# Mutating a helical minibinder against a Planctomycetota cell division inhibitor

A proline followed by two glycines formed the most distinctive feature of this site on a cell division inhibitor from Planctomycetota. Its loop led into a helix bearing an arginine and several aliphatic side chains, with strands and further loops nearby. The binder was a 78-residue miniprotein. Nothing was measured at the bench: all structures and effects on binding were model predictions.

Target sequence: MDEMTIERAPGGYRLQAECIVPRPLAEVFDFFSAAANLERITPPLVQFHVVTPQPIVMRQGLLIDYKLRIHGLPIKWQSEITAWEPQRRFVDEQRRGPYKFWRHEHLFEPCDGGTRVIDEVHYGVPGGRLIHWLAVGRDVRRIFAYRQAKLKELFA

Starting binder sequence: EEEEDEELSEEEREELRELIEEAFRDMEEVAKKYGFDFEPFREEAAEAARNPKNPDGYLRFFLGWFFRFLAAIQEKRR

The binder met the target through its second and fourth helices. Each design carried one new mutation and was compared with the reference, meaning the best design up to that point.

## Arg68Tyr

Arg68Tyr, in the binder's fourth helix, was disfavored by the calculation. Neither the arginine nor the tyrosine kept a steady contact with the target, so the interface offered no explanation. Exchanging a charged, helix-friendly residue for an aromatic one may have affected the binder itself.

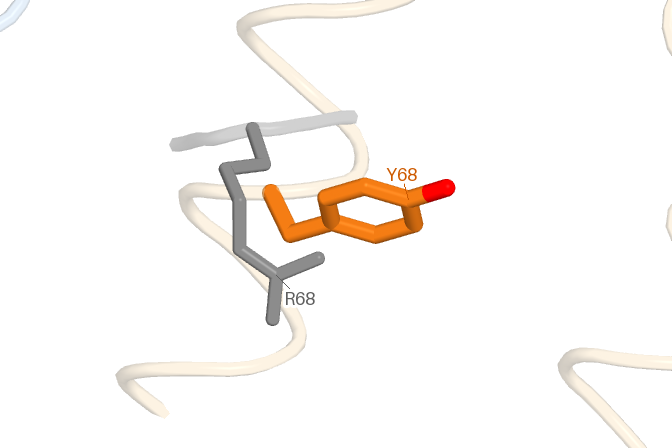
Arg68Tyr, with no target residue near enough to draw; in these close-ups the old side chain is gray, the new one orange and target residues blue. Only one of the repeated predictions is pictured each time, with dashes for its possible hydrogen bonds; the text follows the consensus of the predictions, so the two can differ.

## Leu19Asp

The calculation disfavored Leu19Asp, in the second helix. The leucine had packed against target Arg129, and the aspartate kept that contact while adding a salt bridge. However, binder Glu22 lost its own salt bridge to the same arginine, and binder Phe62 came away from target Leu134. The new charge therefore seemed to displace an existing ion pair, while giving up a nonpolar side chain.

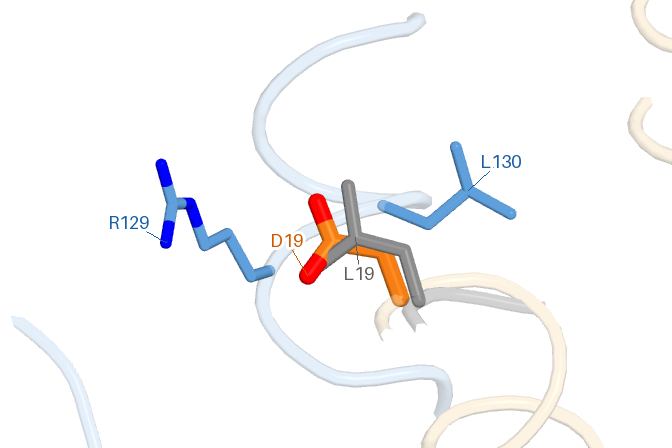
Leu19Asp beside target Arg129 and Leu130.

## Leu19His

Leu19His was also disfavored. Where leucine had rested on target Arg129, the histidine design could not be placed reliably, leaving no new contacts to interpret. Together with the aspartate result, this suggested that the position suited an aliphatic side chain able to lie along the arginine's hydrocarbon stem. The starting design remained the reference.

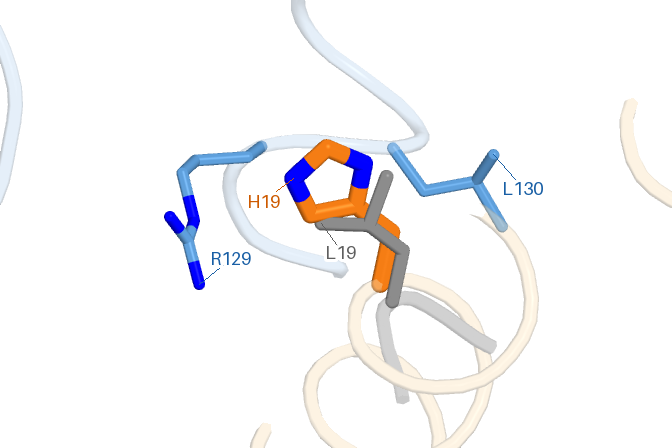
Leu19His with target Arg129 and Leu130.

## Arg78Val

The calculation was indifferent to Arg78Val, at the binder's C-terminus. Neither residue touched the target consistently, as might be expected of a loose chain end. Binder Phe67 lost its packing on target Ile70 without an evident penalty. The mutation was not kept.

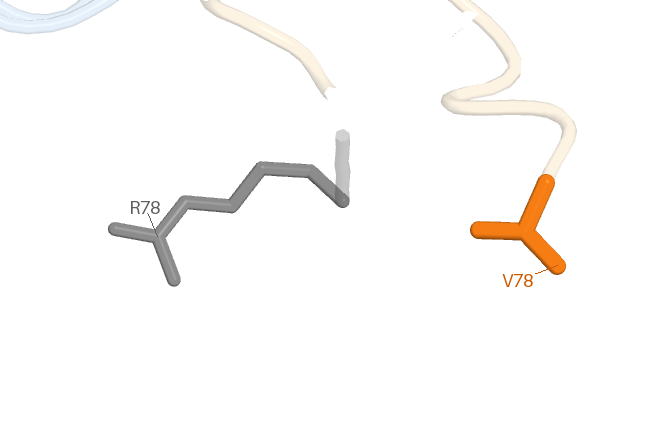
Arg78Val, with the old binder laid onto the new pose and no target residue close enough to show.

## Ala23Asn

Ala23Asn, in the second helix, was strongly disfavored by the calculation. The alanine's methyl group had sat against target Gly127 and Leu130, whereas the asparagine design yielded no trustworthy pose. Glycine lets a neighboring helix approach closely, and a larger, polar side chain probably could not be accommodated in so tight a space.

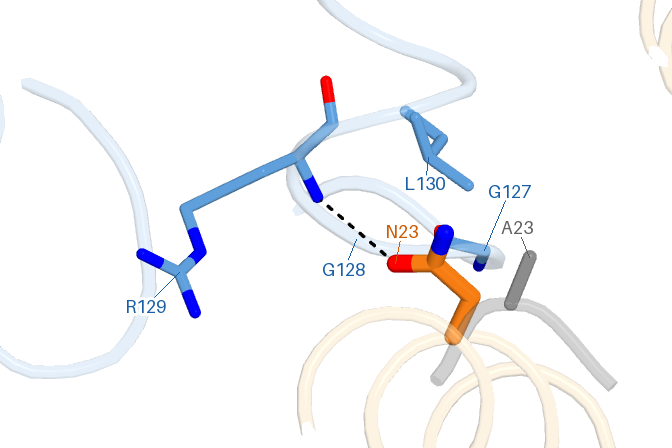
Ala23Asn alongside target Gly127, Gly128, Arg129 and Leu130.

## Phe66Trp

Phe66Trp, in the fourth helix, was favored and became the reference. The phenylalanine had packed on target Pro126 and Ile131. Tryptophan retained Ile131, reached Val136 and formed a hydrogen bond to the backbone of Pro126, while binder Val30 gained contact with target Lys100. An indole offers both a broad nonpolar face and an NH donor, which plausibly suited a hydrophobic patch bordered by a backbone carbonyl.

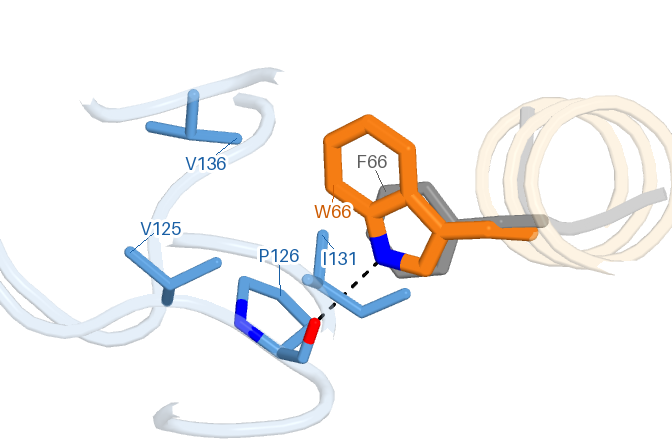
Phe66Trp among target Val125, Pro126, Ile131 and Val136.

## Arg77Gln

The calculation favored Arg77Gln, near the end of the fourth helix. The arginine had placed its positive charge close to target Arg96. Glutamine packed against Arg96 and Gly97, hydrogen-bonded to the Gly97 backbone, and used its own backbone to bond with Arg96. Binder Ile73 also gained contact with target Pro126. Relief of charge repulsion and the new polar contacts probably both contributed. The reference now carried Phe66Trp/Arg77Gln.

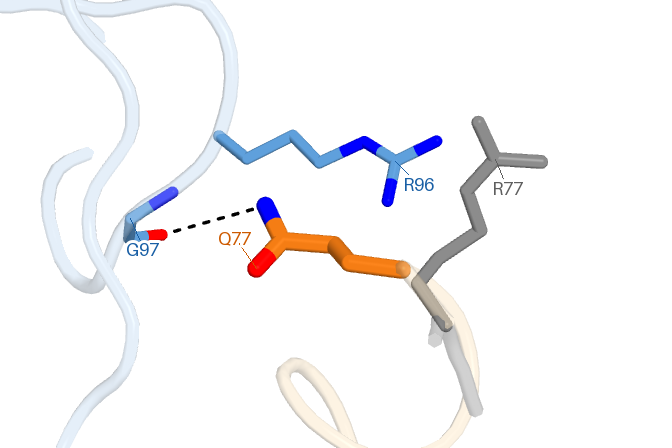
Arg77Gln next to target Arg96 and Gly97.

## Gln74Asn

Gln74Asn left the predicted standing about level. Like glutamine, the shorter amide packed on target Ile75 and hydrogen-bonded to the backbone of Lys76. It added packing on Lys76 and a bond from its own backbone to target Arg96.

Elsewhere, binder Phe62 gained target Ile131, and binder Leu70 shifted from target Leu73 to Pro126, which binder Phe69 and Ile73 both left. The gains and losses apparently balanced, and glutamine was retained.

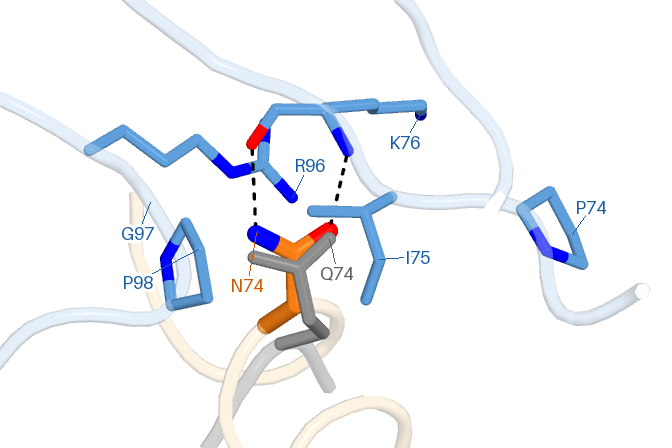
Gln74Asn with target Pro74, Ile75, Lys76, Arg96, Gly97 and Pro98.

## Phe69Leu

Phe69Leu, in the fourth helix, was disfavored by the calculation. The phenylalanine had packed on target Pro126, which leucine only grazed. Binder Ile73 also lost that proline and binder Gln77 lost its packing on target Gly97, although binder Phe62 gained target Leu130. Aromatic rings stack well against proline, and the smaller, branched side chain probably covered it less effectively.

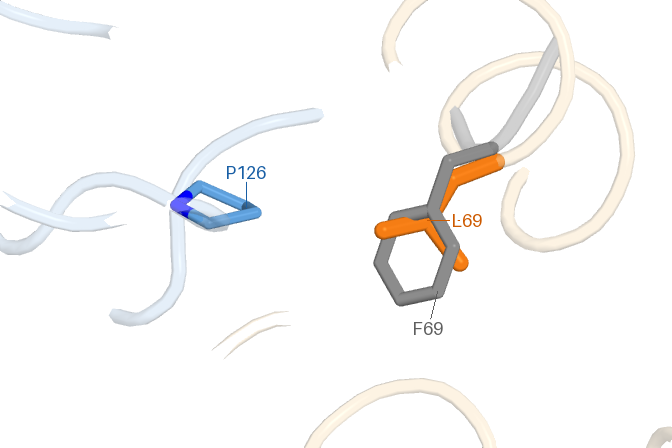
Phe69Leu beside target Pro126.

## Leu70Tyr

The calculation disfavored Leu70Tyr. The binder's leucine had lain against target Leu73 and Pro98. Tyrosine kept Pro98, exchanged Leu73 for Ile75 and Gly97, and hydrogen-bonded to the backbone of Lys76.

Its neighbors fared less well: binder Trp66 lost target Val136, binder Ile73 lost target Pro126, and binder Gln74 lost target Ile75. The larger ring seemed to win its contacts at the expense of the rest of the helix.

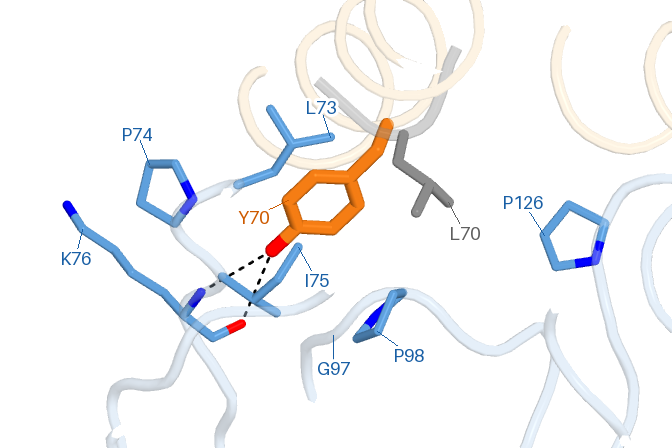
Leu70Tyr surrounded by target Leu73, Pro74, Ile75, Lys76, Gly97, Pro98 and Pro126.

## Phe67Leu

Phe67Leu, in the fourth helix, was favored by the calculation. In the reference, the phenylalanine packed on target His71 and Leu73; leucine held both and also reached target Ile70. In addition, binder Leu63 gained target His71 and binder Trp66 gained target Ile70. Removing the rigid ring may have allowed the helix to settle more closely against this part of the target. The Phe66Trp/Phe67Leu/Arg77Gln design became the reference.

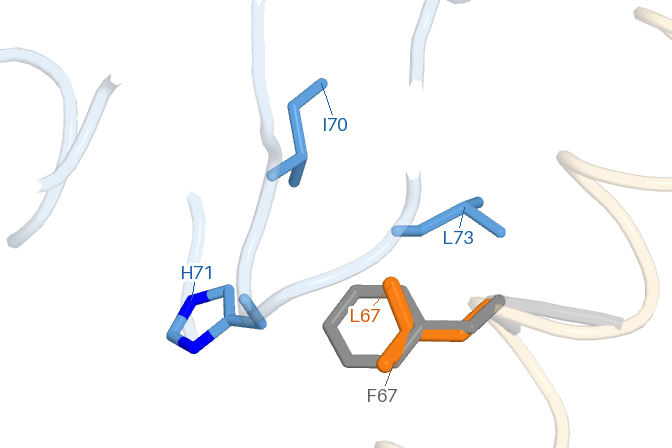
Phe67Leu against target Ile70, His71 and Leu73.

## Ala23Gln

Ala23Gln was disfavored. Glutamine packed on target Gly127 and Leu130 just as alanine had, but binder Glu22 lost its hydrogen bond to the backbone of target Arg129. Binder Trp66 also lost target Ile70, and binder Leu70 moved from target Leu73 to Pro126. As with asparagine, a larger polar residue seemed to disturb the close approach of the second helix, though here the penalty was smaller.

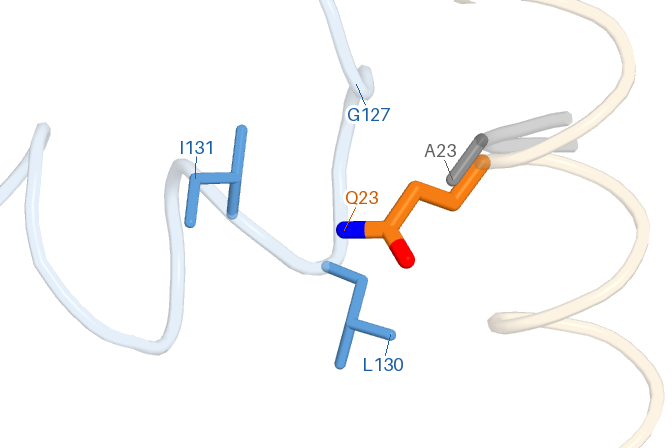
Ala23Gln near target Gly127, Leu130 and Ile131.

## Ile73Trp

The calculation neither favored nor disfavored Ile73Trp. In the reference, this fourth-helix isoleucine only brushed target Gly97, Pro98 and Pro126, whereas tryptophan packed on Pro98, Tyr99, Lys100 and Pro126. Binder Gln74 gained a hydrogen bond to the backbone of target Pro74, and the backbone of binder Arg78 bonded to target Arg96.

Against this, binder Phe69 lost target Pro126, and binder Gln77 lost both its backbone bond to Arg96 and its packing on Gly97. The added bulk apparently redistributed the interface without improving it, so isoleucine stayed.

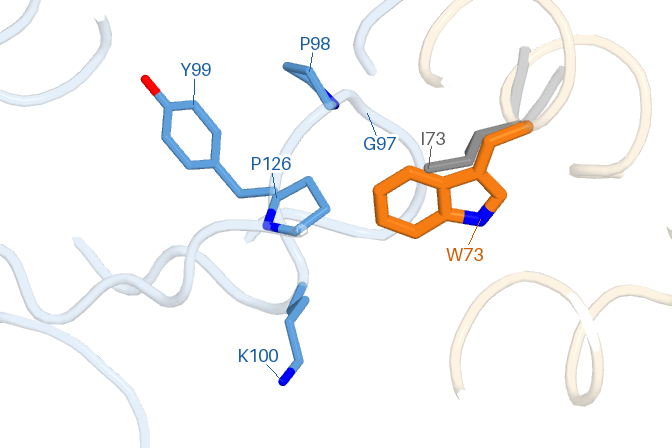
Ile73Trp with target Gly97, Pro98, Tyr99, Lys100 and Pro126.

## Lys33Asp

Lys33Asp, in the second helix, made no appreciable difference to the calculation. Although target Lys100 lay nearby, neither residue made a lasting contact with the target, so the charge reversal produced no salt bridge. Elsewhere, binder Arg78 came close to the like charge of target Lys76. The reference was unchanged.

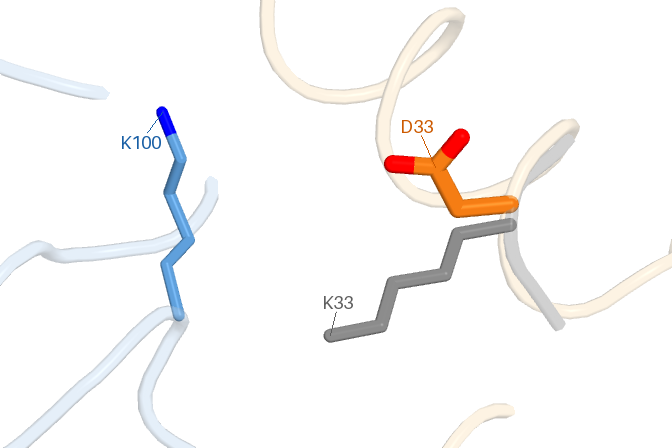
Lys33Asp in the vicinity of target Lys100.

## Lys33Pro

Lys33Pro was disfavored by the calculation. Proline, like lysine, made no steady contact, yet the interface rearranged. Binder Asp26 and Val30 gained packing on target Gly127 and Pro126, respectively, and binder Gln74 bonded to the backbone of target Pro74. Meanwhile, binder Phe69, Leu70 and Gln77 lost their respective packing on target Pro126, Pro98 and Arg96.

Because aspartate had been tolerated, loss of the positive charge was an unlikely cause. More probably proline, which lacks a backbone NH, distorted the helix.

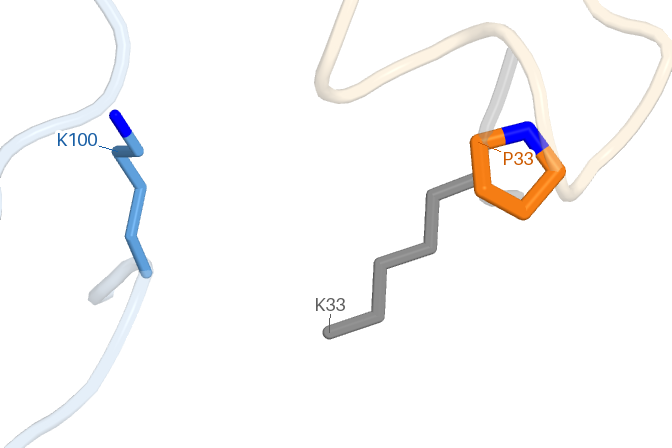
Lys33Pro shown with target Lys100.

## Leu70Tyr, repeated

Made on the reference containing Leu67, Leu70Tyr was again disfavored. This time tyrosine preserved the leucine's contacts with target Leu73 and Pro98, added Ile75 and Gly97, and hydrogen-bonded to the Gly97 backbone. Binder Gln74 gained a bond to the backbone of target Pro74.

Binder Trp66, however, lost target Ile70 and Val136 while gaining packing on Pro126, and binder Val30 lost target Lys100. The separation of Trp66 from Val136 occurred in both backgrounds, suggesting that tyrosine interfered with the seating of the tryptophan one turn away.

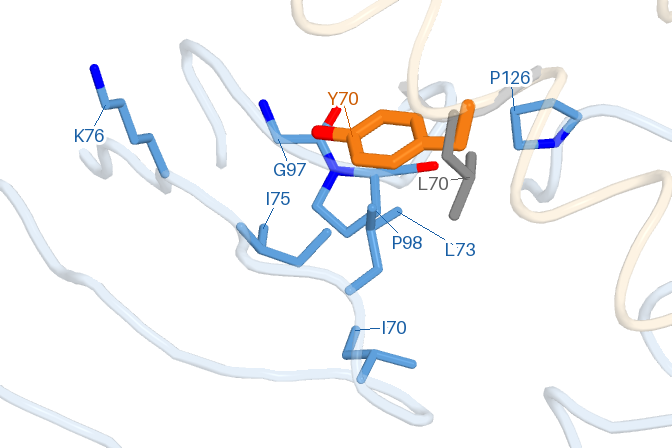
Leu70Tyr amid target Ile70, Leu73, Ile75, Lys76, Gly97, Pro98 and Pro126.

## The resulting design and what the target preferred

The best design overall was Phe66Trp/Phe67Leu/Arg77Gln. The calculation strongly favored it over the starting binder, and its interface was predicted with confidence.

Final binder sequence: EEEEDEELSEEEREELRELIEEAFRDMEEVAKKYGFDFEPFREEAAEAARNPKNPDGYLRFFLGWWLRFLAAIQEKQR

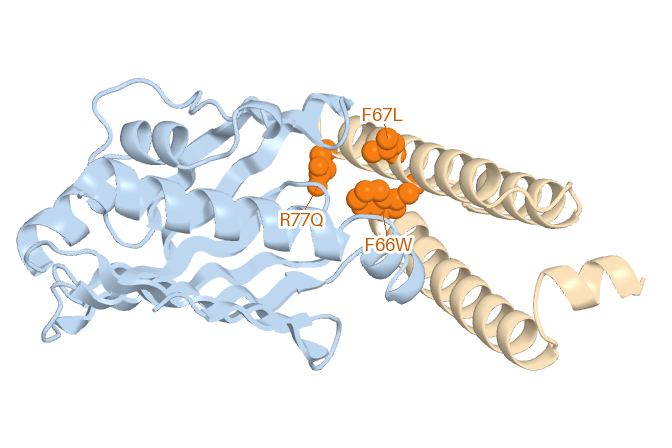
The whole final complex, with the target in pale blue, the binder in pale orange and the side chains that differ from the start as orange spheres.

On the binder's second helix, the predictions favored aliphatic Leu19 against target Arg129 and Leu130, and small Ala23 against target Gly127 and Leu130. Binder Glu22 and Asp26, which were never varied, supplied salt bridges to target Arg129 and Lys100 and hydrogen bonds to the target backbone.

On the fourth helix, they favored nonpolar side chains matched in size to their surroundings. Binder Trp66 spanned target Ile70, Ile131 and Val136 while bonding to the Pro126 backbone, and aromatic Phe69 covered that proline. Leucine suited binder position 67, against target Ile70, His71 and Leu73, and position 70, against target Leu73 and Pro98. Neutral amides served the end of the helix: glutamine or asparagine at binder position 74 for the target Lys76 backbone, and glutamine at 77 for target Arg96 and Gly97.

The predictions argued against the polar replacements tried at binder positions 19 and 23, tyrosine at 68 or 70, leucine at 69, proline within the second helix, and arginine at 77 facing target Arg96. Above all, they favored mutations whose new contacts left the neighboring ones in place.